# Mutating a minibinder against a Pseudomonas flavin reductase-like domain-containing protein

Target sequence: MFDFIQTEAVPRQDYHDGMARLAAGVCIITTRVNGHPEGMTATSVCSVSDAPPTLLVCLNQRSSTFQACLESEILSVNVLGPHATELSEIFAKPRSTVEKFSFGQWHTGTTGSPLLTDALVIFDCRIVATHRVHSHGVLFCEPVSVQIGSAHEGLGYFNRRFIRMAAH

Starting binder, 63 residues: MEITERTKRLRIILAILEAAMQELQELYDEDEKNDPFGGNNEELVIAFSELKIAERKVYKLLQ

Structure prediction before any mutation:
């Protein structure tokens, strides 16, 4: 068992300002529990391994989407294209599930998660491990399918602004 | 079918939760400084989520 040596934490504002400089792709994380869909906007997606294919998603553990993921053990990562700013904002706001999913076009994946029909990329996943770290939970996911859309540009977030991500 | 006093009380609780969620949504929408990935209003989004979880638990008690 490894213990972490706790040191004085950096100021939260410095941390937030620093993380704002790390450009990130914008995604909508979705799941379904007993026919009930859940989803939220997130940028905290990272590849872990390609043998076997594994990614992680970090979600606030107090969110209804994280709690639904723990129960369902599935999630989808819907990577957004450049025209999806409004959709991204809706899924980040305090809105009912019915209102959120009235935006965009959705269909049901192999696992049961809602999949965004015109996403840049869709990872339809089973959750294989969870680790809680302070305010957030890390969900380790193995895709059962990957769907790549026709678009070549993505939606990013940089310096607290939405940006279009294109190959130079 | 007869509705128990417990059932009536649980339905009142649901109405209160829905009203609180609506107020949180309105407060969020009125603020010009909303940041979808953090910032001062993140607690409003989280509070809304927590009320939604509570609402689902009360719904289960009515089943």
């Amino acid at each position: 068992m490894f213990d972490f040596i706790q040191t004085e934490a950096v100021p939260r504002q410095d941390y937030h300002d620093g993380m704002a400089r790390l450009a990130a792709g914008v995604c909508i994380i979705t799941t379904r529990v007993n026919g009930h869909p859940e989803g939220m906007t997130a940028t905290s997606v990272c590849s872990v391994s390609d043998a076997p294919p594994t990614l992680l998603v970090c979600l606030n553990q107090r969110s209804s989407t994280f709690q639904a993921c723990l129960e369902s053990e599935i999630l989808s990562v819907n990577v957004l294209g450049p025209h999806a700013t409004e959709l991204s904002e809706i899924f980040a706001k305090p809105r009912s599930t019915v209102e959120k999913f009235s935006f965009g076009q959705w269909h049901t994946g192999t696992t049961g998660s809602p999949l965004l029909t015109d996403a840049l990329v869709i990872f339809d996943c089973r959750i294989v491990a969870t680790h809680r770290v302070h305010s957030h939970g890390v969900l380790f996911c193995e895709p059962v399918s990957v769907q790549i859309g026709s678009a070549h540009e993505g939606l990013g977030y940089f310096n607290r602004r939405f940006i279009r991500m294109a190959a130079h | 079918m007869e509705i128990t006093e417990r059932t009536k009380r649980l339905r009142i609780i649901l109405a209160i939760l829905e009203a609180a969620m609506q107020e949180l949504q309105e407060l969020y929408d009125e603020d010009e400084k909303n940041d979808p990935f953090g910032g001062n209003n993140e607690e409003l989004v989280i509070a809304f989520s927590e009320l939604k979880i509570a609402e689902r638990k009360v719904y289960k008690l009515l089943q």

The binder meets the target with two helices and the loop between them. Helix 1 lies against the target's Lys93–Arg95 loop, the connecting loop reaches target Thr41–Thr43, Tyr157, Arg160 and Phe162, and helix 2 runs past target Arg62–Ser64 toward His36 and Glu38. All structures and outcomes here are computed rather than measured, and real binding may differ.

## Step 1: Arg56 to Ile

Binder Arg56, in helix 2, hydrogen-bonds to target His36 and forms a salt bridge with target Glu38. With isoleucine, predicted affinity decreases sharply, and the starting design stays. The variant cannot be placed reliably, but losing the charge that pairs with target Glu38 is a plausible cause.

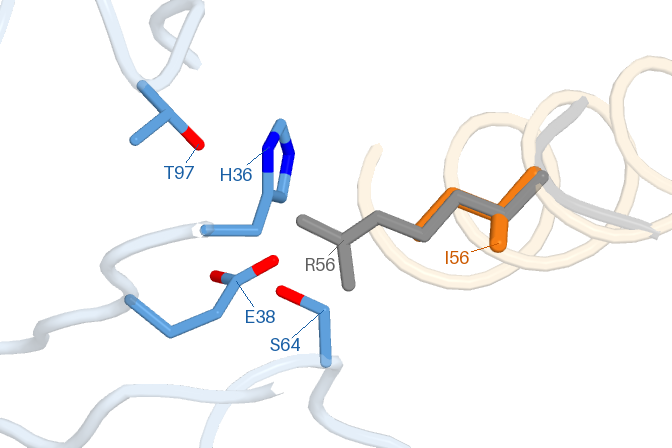
Arg56 to Ile, overlaid on the earlier pose, with the old side chain gray, the new one orange, and target His36, Glu38, Ser64 and Thr97 blue. Dashes in these pictures mark polar contacts in a single prediction; some don't hold up in repeat predictions, and the text doesn't count them.

## Step 2: Gln25 to Asp, Glu50 to Gln, Arg56 to Pro

Gln25 in helix 1 rests on target Arg95, while in helix 2 Glu50 pairs with target Arg62 and Arg56 with target Glu38. These mutations are expected to hurt badly and are dropped. No dependable pose emerges. Proline removes the charge and may distort helix 2, though its effect is not isolated.

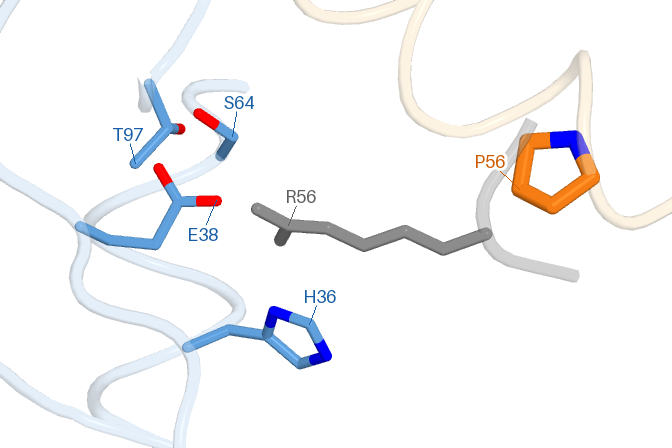
Arg56 to Pro, with target His36, Glu38, Ser64 and Thr97.

## Step 3: Gly38 to Asp, Ser49 to Asp

Gly38 in the binder's loop has no lasting contact, and Ser49 in helix 2 touches target Ser63. Predicted binding is improved, making this the best design so far.

Asp38 hydrogen-bonds to target His16 and forms a salt bridge with target Arg160. Asp49 hydrogen-bonds to target Ser64, including its backbone. Both carboxylates find hydrogen-bond donors, so either could account for the gain.

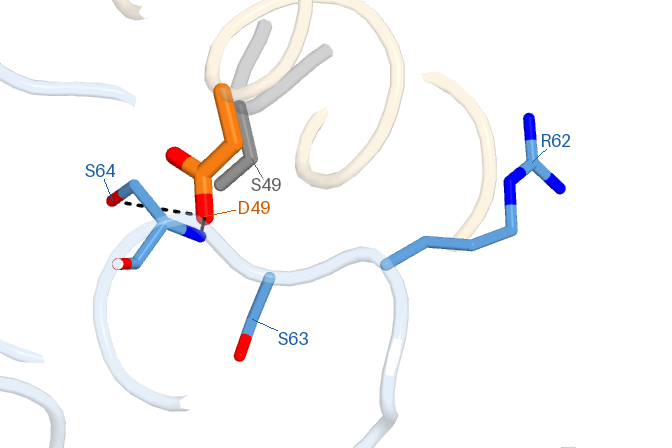
Ser49 to Asp, with target Arg62, Ser63 and Ser64.

## Step 4: Asp35 to Tyr, Lys52 to Val

Loop residue Asp35 bonds to target Tyr157 and Arg160. Lys52 in helix 2 bonds to target Glu38 and Ser64 but sits near the like charge of target Lys100. Predicted binding is essentially unchanged, and neither mutation is kept.

Tyr35 lies against target Arg160 and Val52 against target Ser64. New packing and relief of repulsion may offset the lost salt bridges.

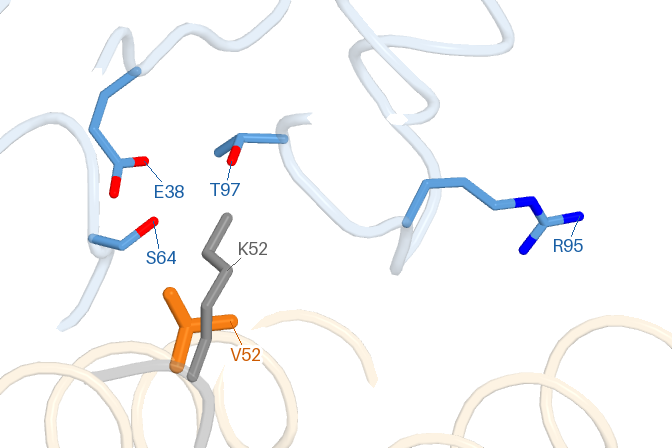
Lys52 to Val, with target Glu38, Ser64, Arg95 and Thr97.

## Step 5: Ile46 to Ala, Glu50 to Leu

In helix 2, Ile46 touches target Asn60, Arg62 and Ser63, and Glu50 pairs with that arginine. The variant is inferior by the score and is set aside. Ala46 reaches only target Arg62, Leu50 makes no stable contact, and Asp49 loses a hydrogen bond to target Ser64. Either mutation could be responsible.

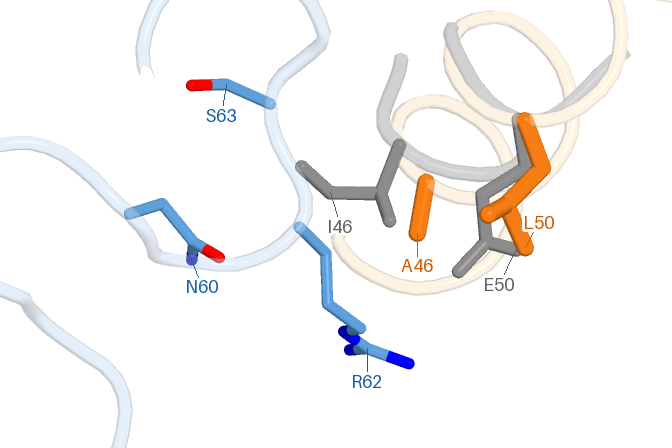
Ile46 to Ala and Glu50 to Leu, with target Asn60, Arg62 and Ser63.

## Step 6: Glu50 to Asp

Glu50 lies along target Arg62 in a salt bridge. Shortening it leaves predicted binding about the same, so glutamate stays. Asp50 keeps the bridge, although binder Glu43 loses its own to that arginine. An acid of either length seems adequate.

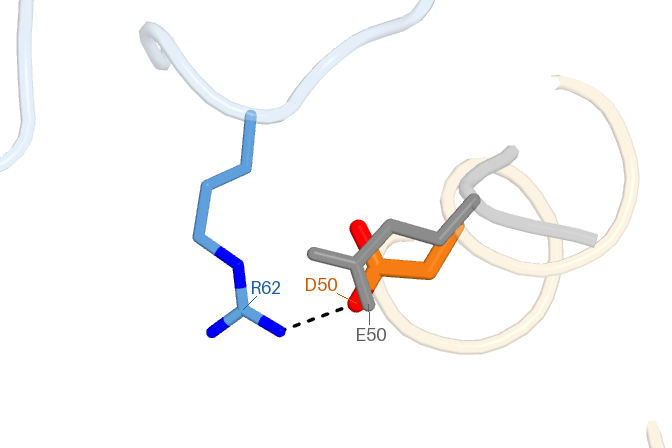
Glu50 to Asp, with target Arg62.

## Step 7: Val45 to Ser, Phe48 to His, Asp49 to Ser

Along helix 2, Val45 grazes target Ala92 and Pro94, Phe48 covers target Pro94 and Arg95, and Asp49 bonds to target Ser64. Predicted affinity decreases, and the set is discarded.

Ser45 remains peripheral, His48 keeps the same partners, and Ser49 lacks the aspartate's hydrogen bonds. Those lost bonds or the more polar ring may explain the decline.

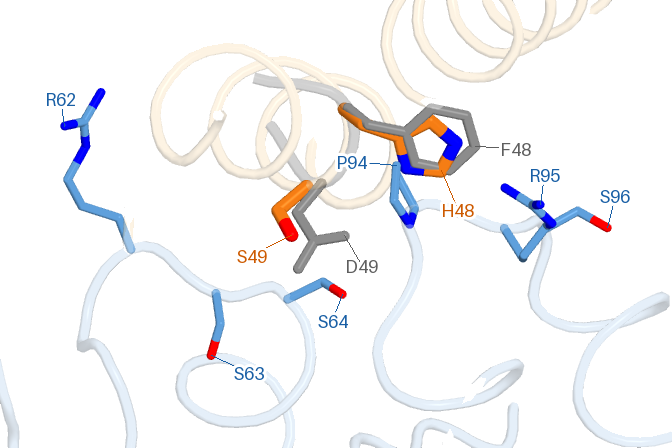
Asp49 to Ser and Phe48 to His, with target Arg62–Ser64 and Pro94–Ser96.

## Step 8: Glu32 to Asp, Ile46 to Phe

Loop residue Glu32 has no regular partner, while Ile46 touches target Asn60, Arg62 and Ser63. Predicted affinity holds level, and the step 3 design stays. Asp32 also finds no partner, and Phe46 meets target Asn60 and Arg62. Extra bulk here appears to add nothing.

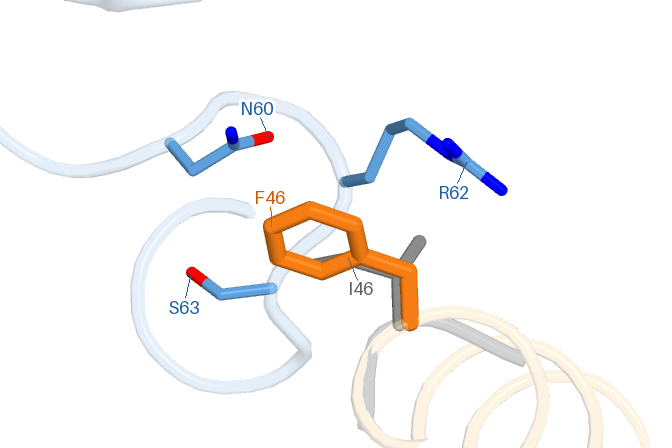
Ile46 to Phe, with target Asn60, Arg62 and Ser63.

## Step 9: Gln25 to Ser, Asp35 to Tyr, Lys52 to Ser

Gln25 rests on target Arg95, Asp35 bonds to target Tyr157 and Arg160, and Lys52 bonds to target Glu38 and Ser64. The combination is expected to enhance affinity, and all three mutations are carried forward.

Ser25 hydrogen-bonds to target Arg95 and the backbone of target Pro94, Tyr35 leans on target Arg160, and Ser52 only brushes target Ser64. Step 4 also introduces Tyr35 and removes Lys52, without a gain, which suggests a role for the short hydroxyl side chain at 25. Ser52 could contribute too.

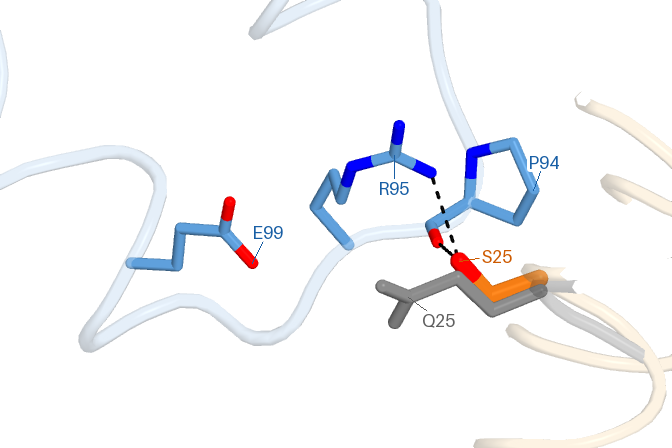
Gln25 to Ser, with target Pro94, Arg95 and Glu99.

## Step 10: Tyr35 to Gln, Asp49 to Ser

Tyr35 lies against target Arg160, and Asp49 hydrogen-bonds to target Ser64. Predicted binding is reduced, so neither is replaced. Gln35 makes only glancing contact, and Ser49 touches target Ser63 and Ser64 without hydrogen bonds. Losing the ring, the carboxylate or both probably accounts for this.

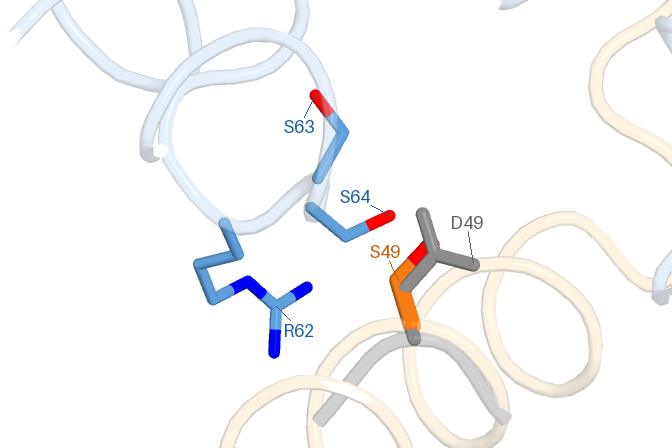
Asp49 to Ser, with target Arg62, Ser63 and Ser64.

## Step 11: Ile46 to Ala

Ile46 still contacts target Asn60, Arg62 and Ser63. The alanine variant is superior by the score and becomes the best design so far.

Ala46 touches only target Arg62, but Asp38 gains a backbone hydrogen bond with target His16, and Tyr59 meets target His36. A few other contacts lapse, so the smaller side chain may let helix 2 settle differently. This points to Leu50 as the liability in step 5, although the surrounding sequence differs.

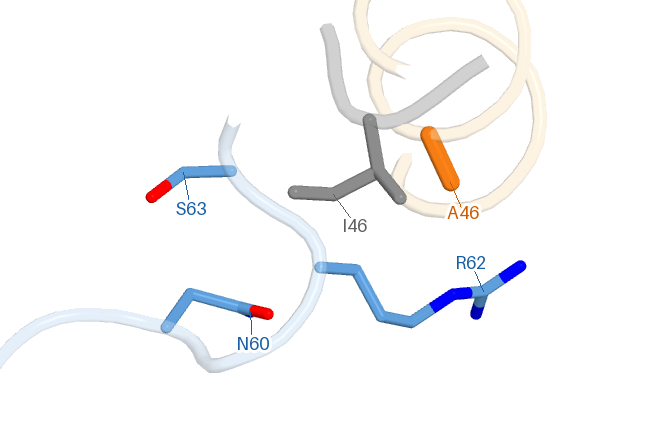
Ile46 to Ala, with target Asn60, Arg62 and Ser63.

## Step 12: Tyr28 to Asn, Arg56 to Leu, Tyr59 to Trp

Tyr28 in helix 1 covers target Lys93 and Pro94. In helix 2, Arg56 contacts target Val33, Ala68 and Glu38, and Tyr59 touches target His36. The mutations are expected to reduce affinity and are not kept.

Asn28 retains only target Pro94, Leu56 trades the salt bridge for contact with target His36, and Trp59 skims target Asn34. Lost charge pairing and aromatic packing are both plausible causes.

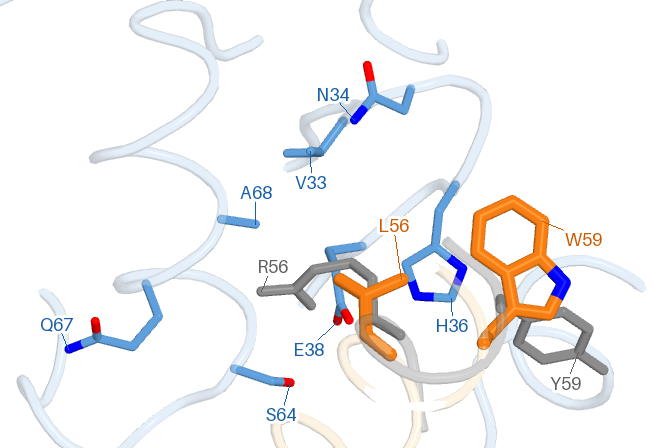
Arg56 to Leu and Tyr59 to Trp, with target Val33, Asn34, His36, Glu38 and Ala68.

## Step 13: Phe48 to Ile

Phe48 sits against target Pro94 and Arg95. Isoleucine is expected to hurt, and phenylalanine stays. Ile48 has the same partners, so the contacts alone do not explain the result. A flat ring may fit proline and arginine better than a branched chain does.

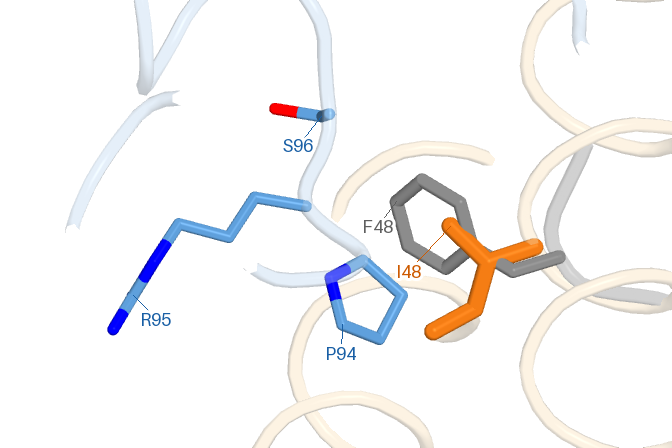
Phe48 to Ile, with target Pro94, Arg95 and Ser96.

## Step 14: Asp38 to Glu, Glu43 to Leu, Arg56 to Lys

Binder Asp38 engages target His16 and Arg160, Glu43 in helix 2 pairs with target Arg62, and Arg56 pairs with target Glu38. Predicted affinity decreases steeply, and the variant is dropped.

The binder's new Glu38 and Leu43 hold no stable contacts, whereas Lys56 keeps the salt bridge but not the packing against target Val33 and Ala68. Preserving charge apparently need not preserve fit, though no single mutation can be blamed.

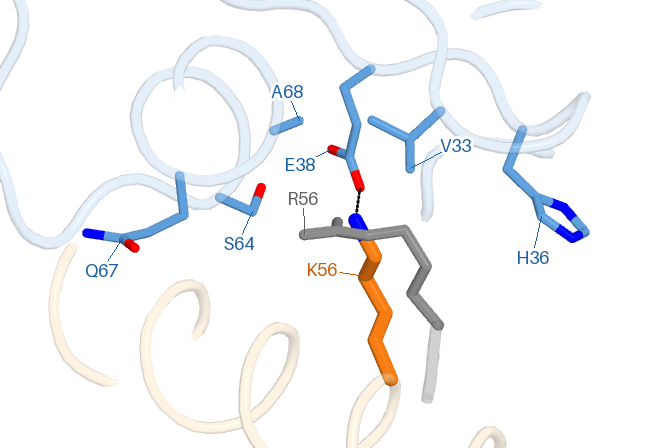
Arg56 to Lys, with target Val33, His36, Glu38 and Ala68.

## Step 15: Glu42 to Lys

Glu42, early in helix 2, forms a salt bridge with target Arg12. Reversing the charge reduces predicted binding, so glutamate remains. Lys42 finds no partner, and Asp38 loses its hold on target His16. The likely cost is exchanging attraction to the arginine for repulsion.

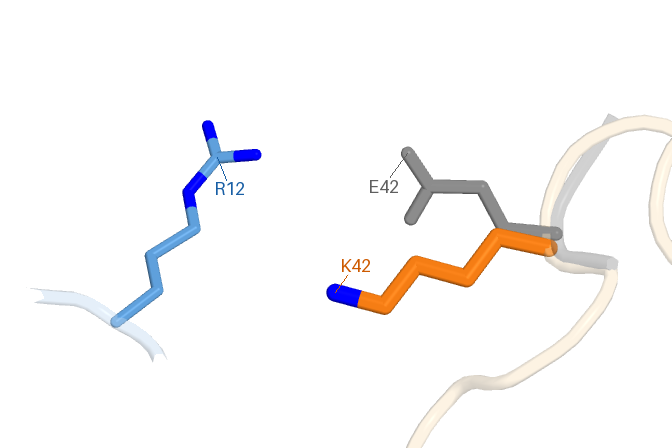
Glu42 to Lys, with target Arg12.

## Step 16: Phe37 to Tyr, Asp49 to Ser

Loop residue Phe37 nestles against target Thr41, Ala42, Thr43 and Tyr157, while Asp49 bonds to target Ser64. The variant is far inferior by the score and is discarded.

Tyr37 disengages, binder Tyr35 and Pro36 lose their packing, and Ser49 touches only target Ser63. Ser49 accompanies milder declines in steps 7 and 10, suggesting that the site around Phe37 accommodates an added hydroxyl poorly.

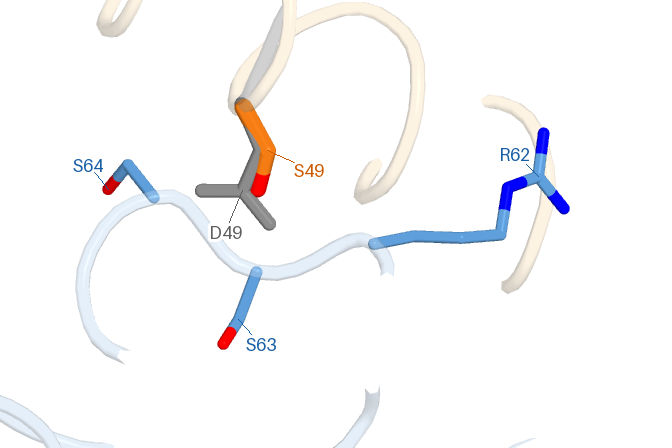
Asp49 to Ser, with target Arg62, Ser63 and Ser64.

## Step 17: Glu42 to Tyr

Glu42 pairs with target Arg12 in the best design so far. Tyrosine is expected to reduce affinity and is not adopted. Tyr42 hydrogen-bonds to target Asn60 instead. Lysine and tyrosine both forfeit the salt bridge, which argues that negative charge matters here.

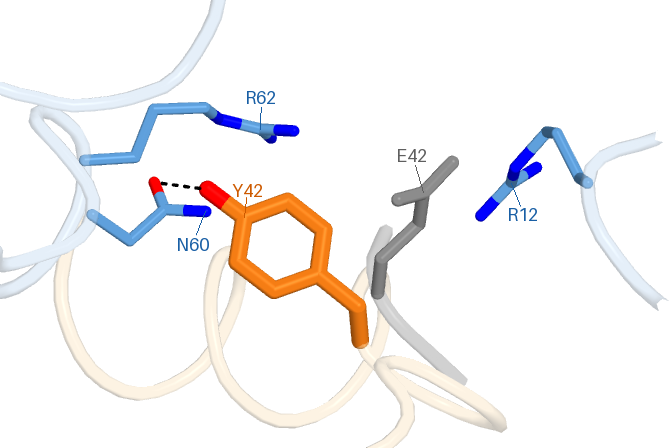
Glu42 to Tyr, with target Arg12, Asn60 and Arg62.

## Step 18: Ser25 to Phe, Tyr28 to Trp, Phe37 to Asn

Ser25 bonds to target Pro94 and Arg95, Tyr28 covers target Lys93 and Pro94, and Phe37 contacts target Thr41–Thr43 and Tyr157. Predicted binding is greatly reduced, and nothing is kept.

Phe25 and Trp28 lie against the same partners, but the serine's hydrogen bonds and the salt bridge from Asp29 to target Arg95 vanish. Asn37 detaches, and its loop neighbours lose contacts. The resemblance to step 16 suggests that Phe37 anchors the loop.

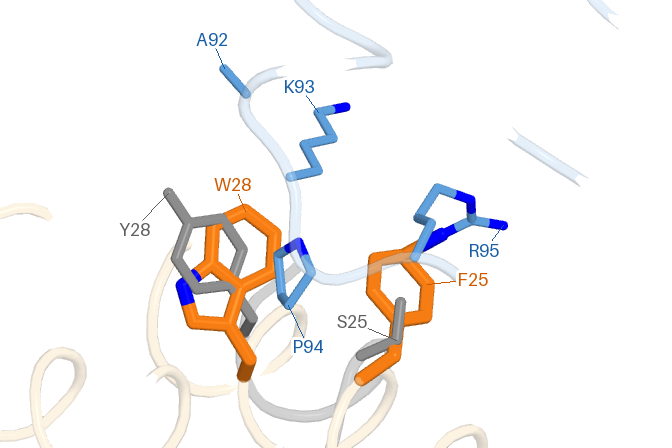
Ser25 to Phe and Tyr28 to Trp, with target Ala92–Arg95.

## Step 19: Tyr28 to Arg, Glu42 to Arg

Tyr28 rests on target Lys93 and Pro94, and Glu42 pairs with target Arg12. The arginines are expected to hurt severely and are rejected. The pose is too uncertain to assign contacts, but both add positive charge near basic target residues, making repulsion a reasonable inference.

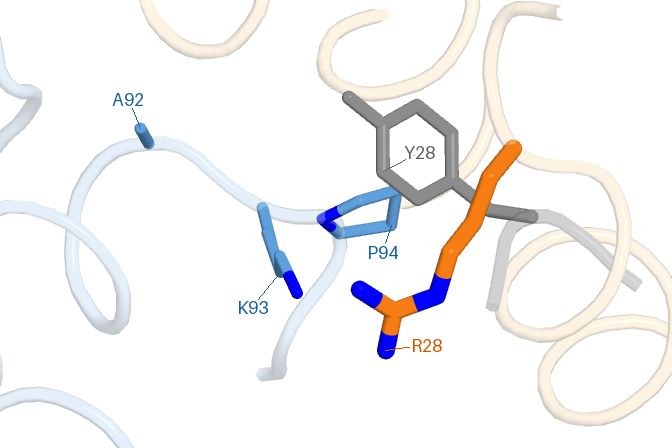
Tyr28 to Arg, with target Ala92, Lys93 and Pro94.

## The resulting design

The best design overall comes from step 11: MEITERTKRLRIILAILEAAMQELSELYDEDEKNYPFDGNNEELVAAFDELSIAERKVYKLLQ

It carries Gln25 to Ser, Asp35 to Tyr, Gly38 to Asp, Ile46 to Ala, Ser49 to Asp and Lys52 to Ser. Predicted binding is greatly improved over the start, and the modelled interface is confident.

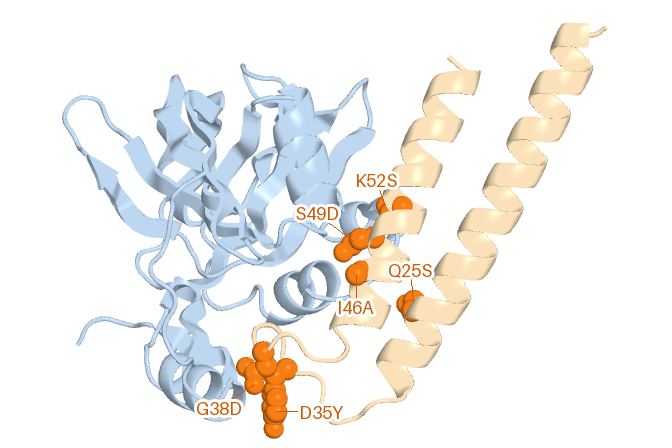
The final complex, with the target pale blue, the binder pale orange, and side chains that differ from the start as orange spheres.

## What this target wants from a binder

The predictions favor acids facing the target's arginines: binder Asp29, Asp38, Glu42 and Glu43 meet target Arg95, Arg160, Arg12 and Arg62, respectively, with the most direct evidence at Glu42. Opposite target Glu38 the charges reverse, and binder Arg56 is preferred.

They also favor aromatic packing, with Phe37 against target Thr41–Thr43 and Tyr157, and Tyr28 and Phe48 around target Pro94. Short polar side chains appear to suit binder positions 25 and 49, where serine reaches the target's Pro94 backbone and aspartate reaches target Ser64. Of these, only Phe48 is tested alone. At binder position 46, alanine is preferred to larger side chains despite touching less of the target.

The predictions disfavor removing the charge at binder position 42 or 56 and replacing Phe48 with isoleucine. Combined mutations also caution against added polarity at 37, serine at 49, leucine at 50 and positive charge at 28.